# Substitutions in a nanobody against a bacterial blue copper domain protein

The target was a bacterial protein containing a blue (type 1) copper domain, and the binder was a nanobody (VHH) of 119 residues.

Target sequence: METSMSTETQEAPAASTETLVATDDSASMSEGAEVEIEDFAYVSAAITIKVGTTVTWTNKDSVRHTVSSDTGLFESGLFGKGESFSHTFTEAGTFTYHCAPHPYMKGTVIVE

Starting nanobody: EVQLQESGGGLVQAGGSLRLSCAASGRTSSLYAMGWFRQAPGKEREFVAEIILIGGATYYADSVKGRFTISRDNAKNTVYLQMNSLKPEDTAVYYCAAGYRDERPFAYWGQGTQVTVSS

The two are predicted to dock like this:
């Protein structure tokens, strides 16, 4: 009879204490907002975010585009397919932008 | 409404050159941009090059940068695509496209011209 069952001693990693790892990095782990650039459009063309949110634009078009603030507050320069530009909005307000080579393309970020 | 007519397509050996032309007619005085797209069999249409008609700024797909040059006849609403160092993967139907400033870019298209690059 096997009385040698001393081997099933499992250090179950029940002490998974990483549940709160993100508390110290809450700013770096804050929810961002994402906007895609596709078919000569920003999708969604208008978004509403809270102060402190980082917005990331990702270009899905083979055509290069910009994210250019209408007032000059932010400017991506040209970026290509699969590339991204990010901006963090630290003040409440309404921020309109466009694509410099394609000014028909317009977007709005409302920051509350 | 603008009409676009491509010309200059054909068969060329790898390493060779071709020049495509696109003539715009009809409502041309307010055109904002003209460009070239291409579509190979079984593939989606892809951007090749663009010129903004006011100011002359040019933009290229990465796959053709350094080999292709888009240009414009200063006196006419005609754009050219000079294609150098052609490769078999450049084989496609090439389309001219154009748009007005306050409309969706590239809303108007030509019929296309075949470019075939043999190895």
């Amino acid at each position: 009879m096997e009385t040698s069952m001393s081997t099933e001693t499992q250090e179950a990693p029940a002490a998974s204490t990483e549940t709160l790892v993100a508390t110290d990095d809450s700013a770096s782990m804050s929810e961002g907002a994402e906007v895609e650039i596709e078919d000569f459009a920003y999708v969604s063309a208008a978004i509403t975010i809270k102060v402190g949110t980082t917005v990331t634009w990702t270009n899905k078009d083979s055509v290069r585009h910009t994210v250019s603030s209408d007032t000059g507050l932010f400017e991506s320069g040209l970026f290509g397919k699969g590339e991204s530009f990010s901006h963090t909005f630290t003040e409440a307000g309404t921020f309109t932008y466009h694509c410099a080579p394609h000014p028909y393309m317009k977007g709005t970020v409302i920051v509350e | 409404e603008v009409q676009l007519q491509e010309s200059g397509g054909g068969l060329v050996q790898a390493g060779g050159s071709l020049r495509l032309s696109c003539a715009a007619s009809g409502r041309t005085s307010s055109l904002y941009a003209m460009g070239w797209f291409r579509q190979a069999p079984g593939k989606e249409r892809e951007f090749v090059a663009e010129i903004i008609l006011i100011g002359g700024a040019t933009y290229y797909a990465d796959s053709v940068k350094g080999r292709f040059t888009i240009s414009r006849d200063n006196a006419k609403n005609t754009v050219y695509l000079q294609m150098n160092s052609l490769k078999p993967e450049d084989t496609a139907v090439y389309y001219c496209a154009a748009g007005y400033r306050d409309e969706r870019p590239f809303a108007y298209w030509g019929q296309g011209t075949q470019v075939t690059v043999s190895s």

The site lay mostly on target loops. It combined the ring-shaped side chains of Phe40, Pro101, His102, Pro103 and Tyr104 with the charged Asp39 and a stretch from Ser62 to Arg64. Numbering ran sequentially along each chain and followed no antibody scheme. All complexes were modelled, and all binding outcomes were predicted from them rather than measured. Each candidate was made from and compared with the working design, the best one up to that point.

## P105R

P105R yielded a far looser predicted binder than the starting design. In CDR3, the binder's Pro105 had rested against target Phe40, His102 and Tyr104, whereas the arginine variant could not be placed reliably. A compact, rigid ring probably suited this aromatic cluster better than a long, charged chain.

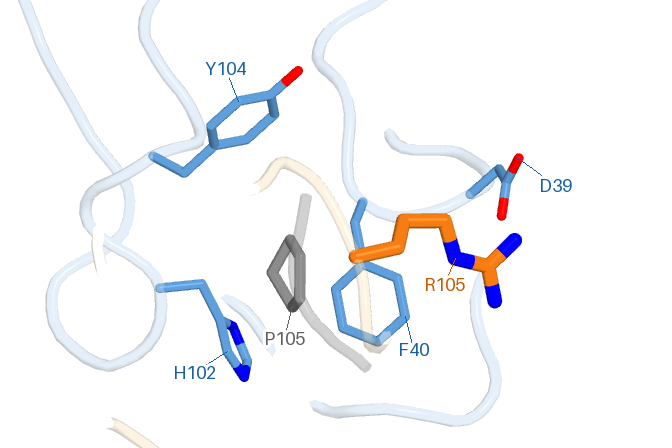
P105R overlaid on the earlier pose, with the old side chain gray, the new one orange, and target Asp39, Phe40, His102 and Tyr104 blue. In every panel, a dashed line is a polar contact in that particular model; a bond that most other predictions lack is treated as absent in the text.

## Y32F

The Y32F candidate had a predicted affinity similar to that of the working design. The binder's Tyr32, in CDR1, had hydrogen-bonded to the backbone of target Pro101 and leaned on Pro103. Phenylalanine lost the bond but kept the packing, suggesting that the ring mattered more than the hydroxyl. With no gain, tyrosine stayed.

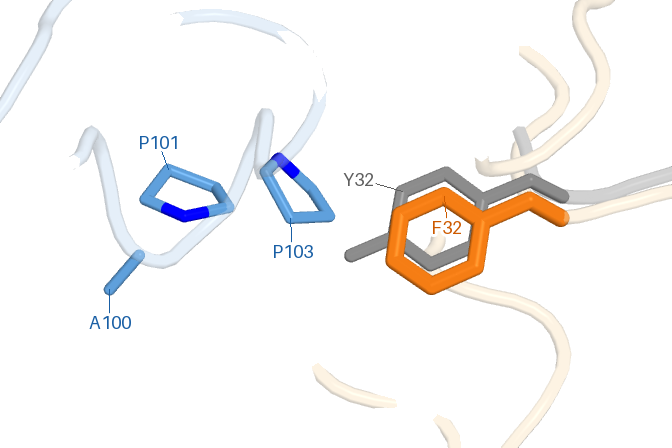
Y32F beside target Ala100, Pro101 and Pro103.

## Y32R

Between Y32R and the working design, predicted binding strongly favored the working design. The same CDR1 position now lacked an aromatic ring to lay against target Pro103, and no dependable complex emerged. Given the tolerance for phenylalanine, the lost ring or the added charge was a likelier cause than the lost hydroxyl.

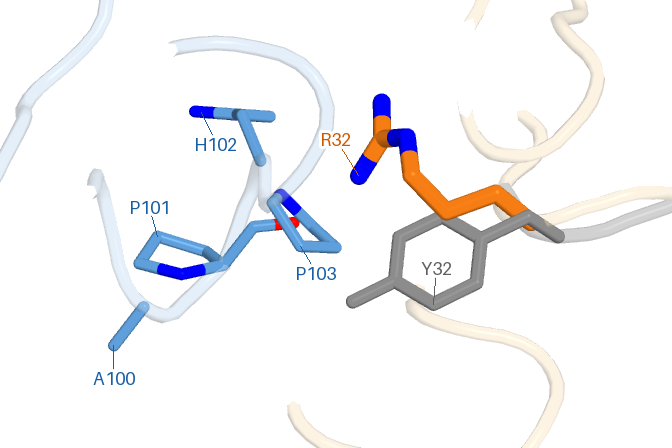
Y32R overlaid on the earlier pose, with target Ala100 through Pro103.

## R101V

In the R101V candidate, predicted recognition of the target was about equal to that of the working design. The binder's Arg101, in CDR3, had lain against target Pro103, while the shorter valine only grazed Pro103 and Tyr104. Neither the charge nor the reach of arginine appeared essential, but the substitution offered no advantage and was not kept.

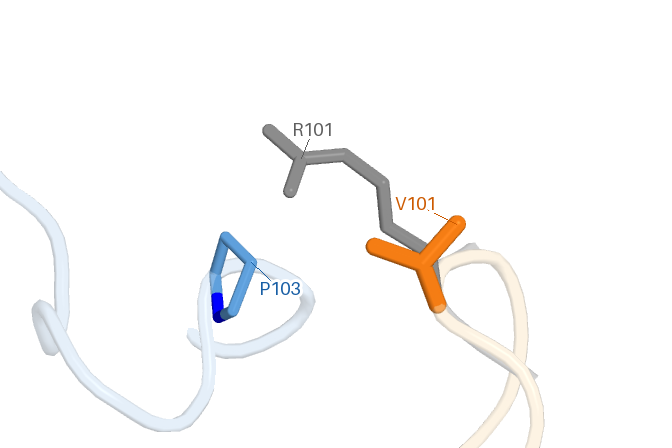
R101V beside target Pro103.

## E103Y+F106M

E103Y+F106M produced a binder expected to hold the target much more loosely. In CDR3, Glu103 had only brushed target Tyr104, while Phe106 had packed against target Phe40. The candidate had no reliable binding geometry. Trading an aromatic pairing for flexible methionine may have hurt, but that effect could not be separated from the effect of the bulky new tyrosine.

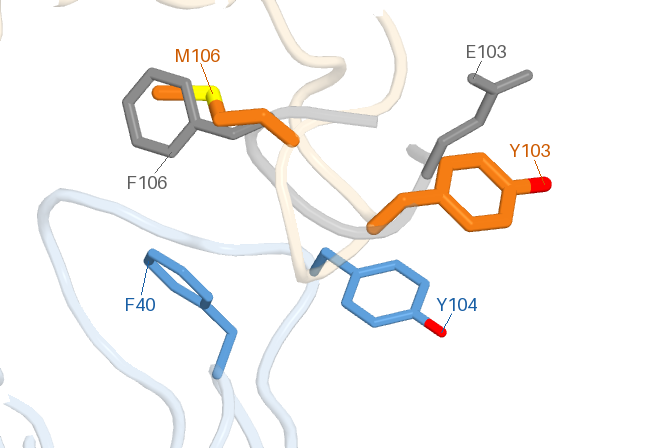
E103Y+F106M overlaid on the earlier pose, with target Phe40 and Tyr104.

## R104Y

The R104Y candidate had far lower predicted affinity than the working design. The binder's Arg104, in CDR3, had formed a salt bridge with target Asp39 and lain along target Tyr104. The modelled placement of the variant was uncertain. Tyrosine could not supply a positive partner for the aspartate, a plausible reason for the loss.

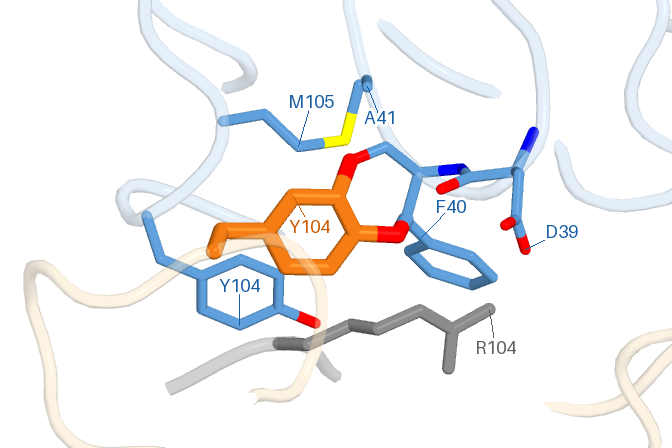
R104Y with target Asp39, Phe40, Ala41, Tyr104 and Met105.

## Y32R+E50D

Against Y32R+E50D, the working design held a large advantage in predicted binding. The candidate removed the binder's Tyr32 ring from target Pro103 and shortened Glu50, the CDR2 residue that had hydrogen-bonded to target His102. No convincing complex resulted. Because Y32R alone had already fared very poorly, the pair said little about aspartate.

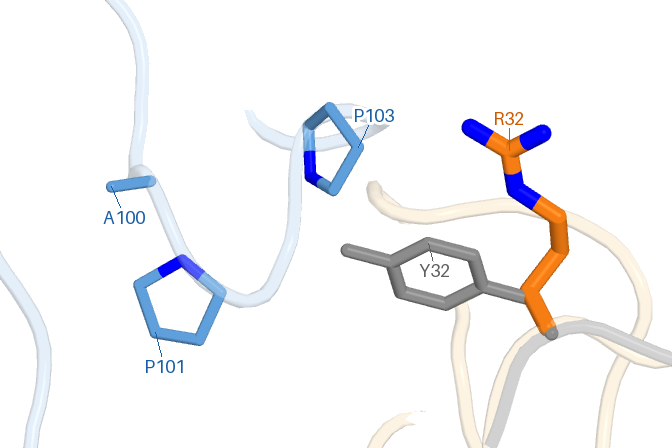
Y32R from this pair overlaid on the earlier pose, with target Ala100, Pro101 and Pro103.

## Y32D+P105V

With Y32D+P105V, computed recognition was far poorer than in the working design. The binder lost both the tyrosine that had met target Pro101 and Pro103 and the proline that had sat among Phe40, His102 and Tyr104, and its position became uncertain. Aspartate offered little nonpolar surface and valine lacked proline's backbone constraint, so either could have been responsible.

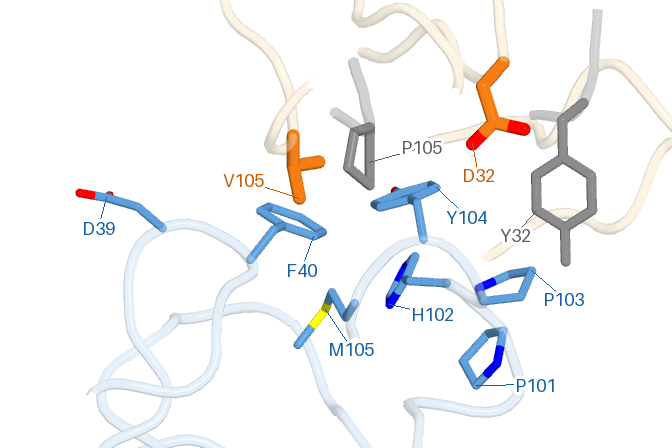
Y32D+P105V with target Asp39, Phe40 and Pro101 through Met105.

## E103Q+P105T

E103Q+P105T yielded a much weaker predicted binder, for which no trustworthy arrangement was found. Glutamine neutralized a CDR3 residue at the fringe of target Tyr104, while threonine introduced a hydroxyl where the binder's Pro105 had met the aromatic cluster. Proline loss was the likelier cause in light of P105R, although this pair did not isolate it.

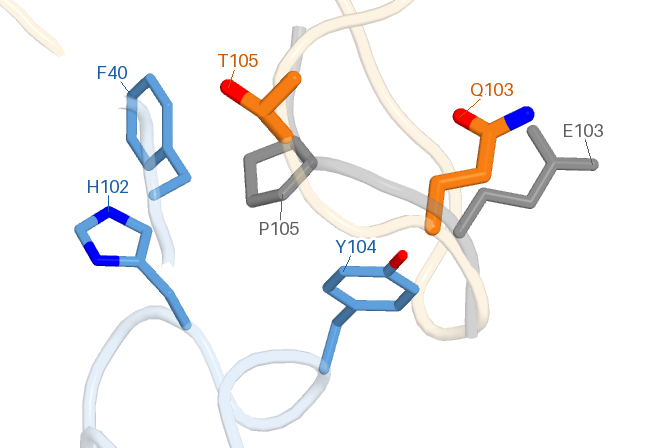
E103Q+P105T overlaid on the earlier pose, with target Phe40, His102 and Tyr104.

## R101S+F106E

Predicted affinity for R101S+F106E fell far below that of the working design. The binder's Arg101 and Phe106 had contacted target Pro103 and Phe40, respectively, and the variant could not be positioned with confidence. Since position 101 had tolerated valine, suspicion fell on placing a carboxylate against Phe40, near the acidic Asp39, though serine was not tested alone.

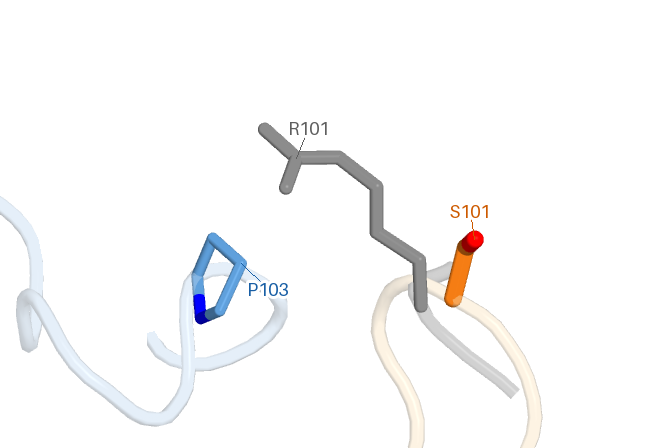
R101S from this pair overlaid on the earlier pose, with target Pro103.

## Y32K+R104K

Y32K+R104K lost to the working design by a wide margin in predicted binding and gave no credible complex. Lysine preserved the positive charge that binder position 104 had presented to target Asp39, but at position 32 it replaced the ring lying on target Pro103. The resemblance to Y32R suggested that the CDR1 substitution could have sufficed for the loss.

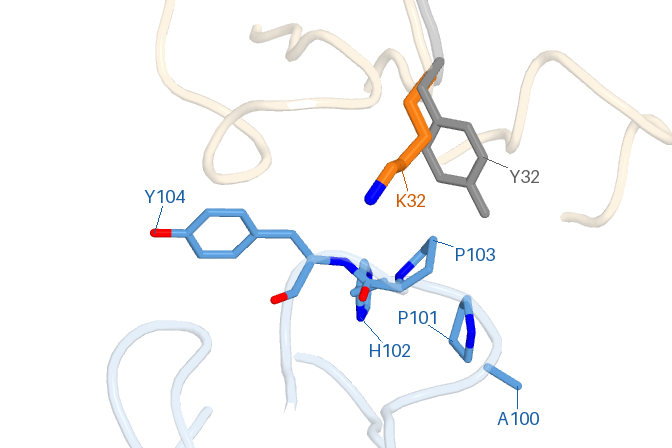
Y32K from this pair overlaid on the earlier pose, with target Ala100 through Tyr104.

## E50M+E103I

In the E50M+E103I candidate, modelled recognition was much poorer than in the working design. Both binder glutamates became nonpolar, and the binding geometry was unresolved. Methionine could not be expected to reproduce the hydrogen bond from Glu50 to target His102, although isoleucine near target Tyr104 may also have contributed. The starting sequence remained the working design.

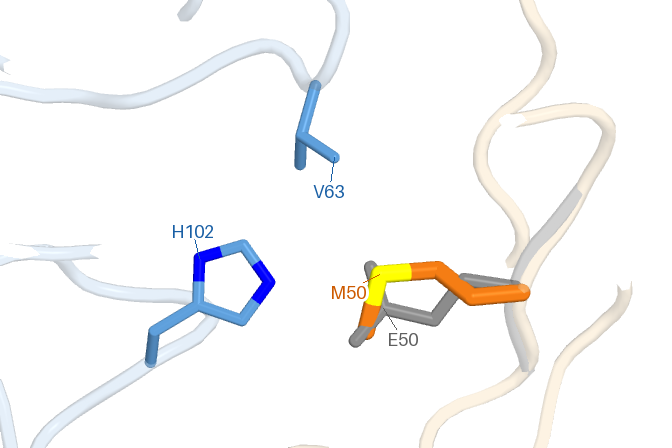
E50M from this pair overlaid on the earlier pose, with target Val63 and His102.

## Y59I

Y59I yielded a tighter predicted binder and was carried forward. The binder's Tyr59, in CDR2, had packed against target Leu78 and Pro101. Isoleucine kept those contacts and also met Arg64, so a smaller, branched hydrocarbon may have fitted this surface more closely. The gain came even though binder Asp62 now lay near target Glu83, a potentially repulsive pairing.

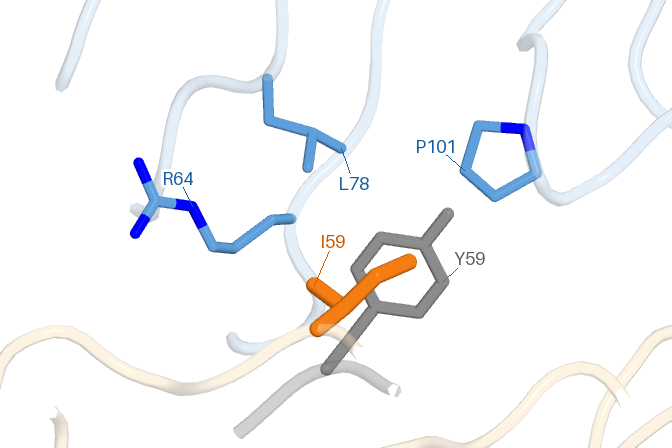
Y59I among target Arg64, Leu78 and Pro101.

## I52E

The I52E candidate had far lower computed affinity than the new working design. The binder's Ile52, in CDR2, had made only glancing contact with target Pro101, yet the glutamate variant could not be docked reliably. That light contact did not explain so large a loss. A charge beside the nonpolar proline, or a disturbed CDR2, may have been responsible.

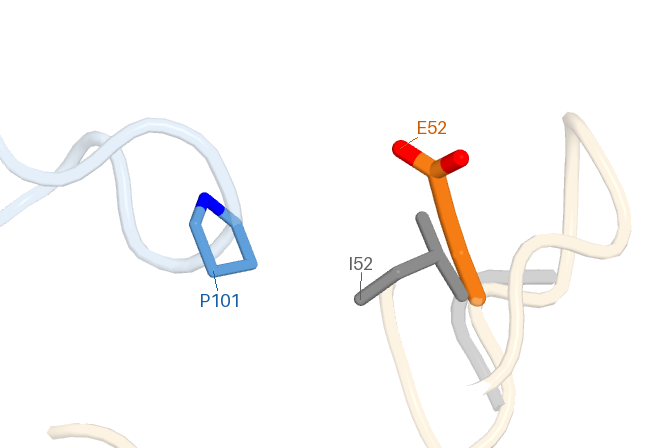
I52E overlaid on the earlier pose, with target Pro101.

## A33M+R101K

A33M+R101K had the advantage over the working design in predicted binding, and both substitutions were carried forward. The binder's Ala33, in CDR1, had made no consistent target contact, whereas the longer methionine just reached target His102. In CDR3, lysine preserved the contact with target Pro103. Binder Glu50 also gained packing against His102, its hydrogen-bond partner. A snugger fit around that histidine was a plausible explanation, but neither substitution was tested alone.

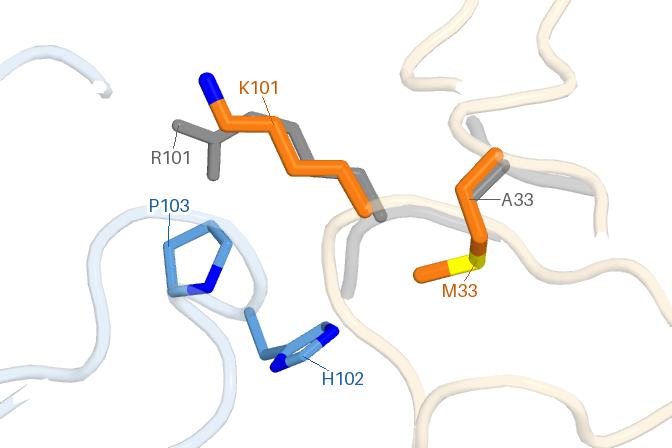
A33M+R101K with target His102 and Pro103.

## R104H

With R104H, predicted recognition was poorer than in the working design, which was retained. By this stage the binder's Arg104 hydrogen-bonded to the backbone of target Asp39 and rested on Tyr104. Histidine also hydrogen-bonded to Asp39 and met both Phe40 and Tyr104. Elsewhere, binder Lys101 lost its contact with target Pro103, and binder Asp62 no longer lay close to target Glu83. The lost packing and histidine's largely neutral character may have outweighed the apparent gains.

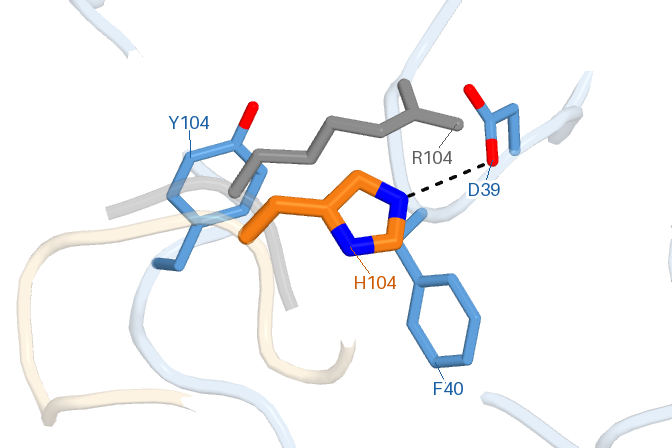
R104H with target Asp39, Phe40 and Tyr104, the old binder overlaid on the new pose.

## K101R+R104K

K101R+R104K yielded a tighter predicted binder, which became the working design. The restored Arg101 lay against target Pro103, as lysine had. The binder's Lys104 replaced the backbone hydrogen bond to target Asp39 with a salt bridge and packed against Asp39, Phe40 and Tyr104. Its slender chain and terminal charge seemed suited to an acid flanked by aromatic rings, although the reversal at position 101 may also have helped. The result reinforced Y32K as the likely liability in Y32K+R104K.

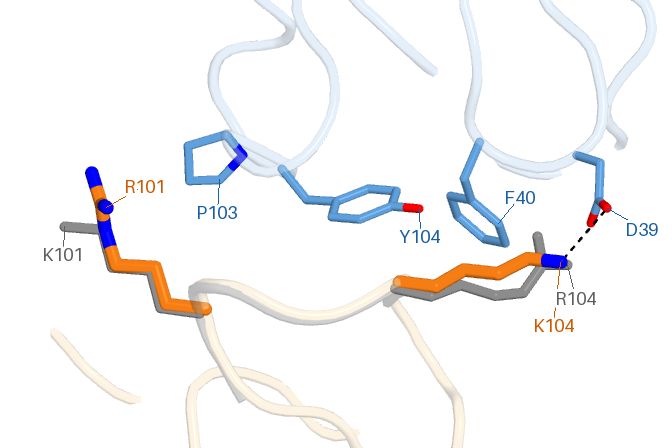
K101R+R104K with target Asp39, Phe40, Pro103 and Tyr104.

## Y32A

The Y32A candidate had much lower predicted affinity than the working design. The binder's Tyr32 had still bonded to the backbone of target Pro101 and covered Pro103, whereas alanine made no lasting target contact. A methyl group was apparently too small to stand in for the ring that tyrosine and phenylalanine shared.

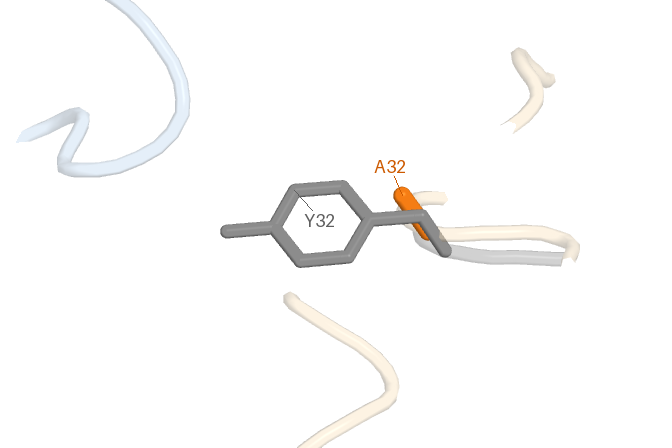
Y32A, with the old binder overlaid on the new pose and no target residue near enough to be drawn.

## Y32G+E50Q

Between Y32G+E50Q and the working design, predicted binding heavily favored the working design. Glycine removed the binder side chain facing target Pro101 and Pro103, and glutamine neutralized the partner of target His102. No well-defined complex was obtained. After Y32A, ring loss seemed a sufficient explanation, leaving the effect of glutamine unknown.

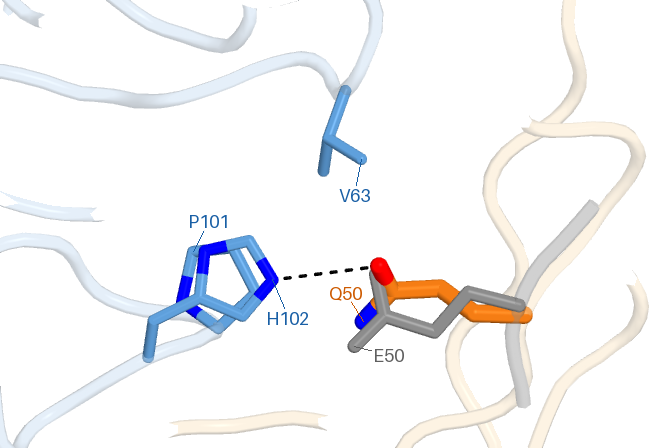
E50Q from this pair with target Val63, Pro101 and His102.

## Final design and target preferences

The best design carried A33M+Y59I+R104K and was predicted to bind far better than the starting nanobody.

Final sequence: EVQLQESGGGLVQAGGSLRLSCAASGRTSSLYMMGWFRQAPGKEREFVAEIILIGGATIYADSVKGRFTISRDNAKNTVYLQMNSLKPEDTAVYYCAAGYRDEKPFAYWGQGTQVTVSS

Its interface was modelled with confidence and extended into the binder's framework. Phe37 and Phe47 lay against target Val63, Phe47 and Tyr60 made backbone hydrogen bonds to target Ser62 and Arg64, respectively, and Asp62 formed a salt bridge with target Arg64. None of these framework positions was varied.

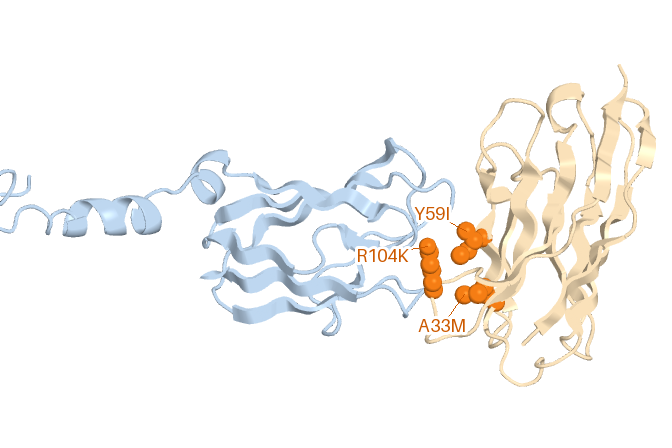
The final complex, with the target pale blue, the binder pale orange and side chains that differ from the start as orange spheres.

The predictions favored a binder that covered the target's proline and aromatic rings with closely fitting nonpolar surface. This meant an aromatic residue at binder position 32 against target Pro103, proline at 105 among Phe40, His102 and Tyr104, and isoleucine at 59 against Arg64, Leu78 and Pro101. At binder position 104 they favored a positive side chain facing target Asp39, with lysine in the best design. Support for the binder's Phe106 against target Phe40, and for its Glu50 and Met33 beside target His102, came only from paired substitutions and was less certain. Binder position 101 was more permissive, accommodating arginine, valine or lysine.

The predictions disfavored small or charged residues at binder position 32, the tested replacements for Pro105, glutamate at 52, and tyrosine or histidine at 104. Overall, they favored charge where the target offered a polar or oppositely charged partner, and rings or compact hydrocarbons at the main nonpolar contacts.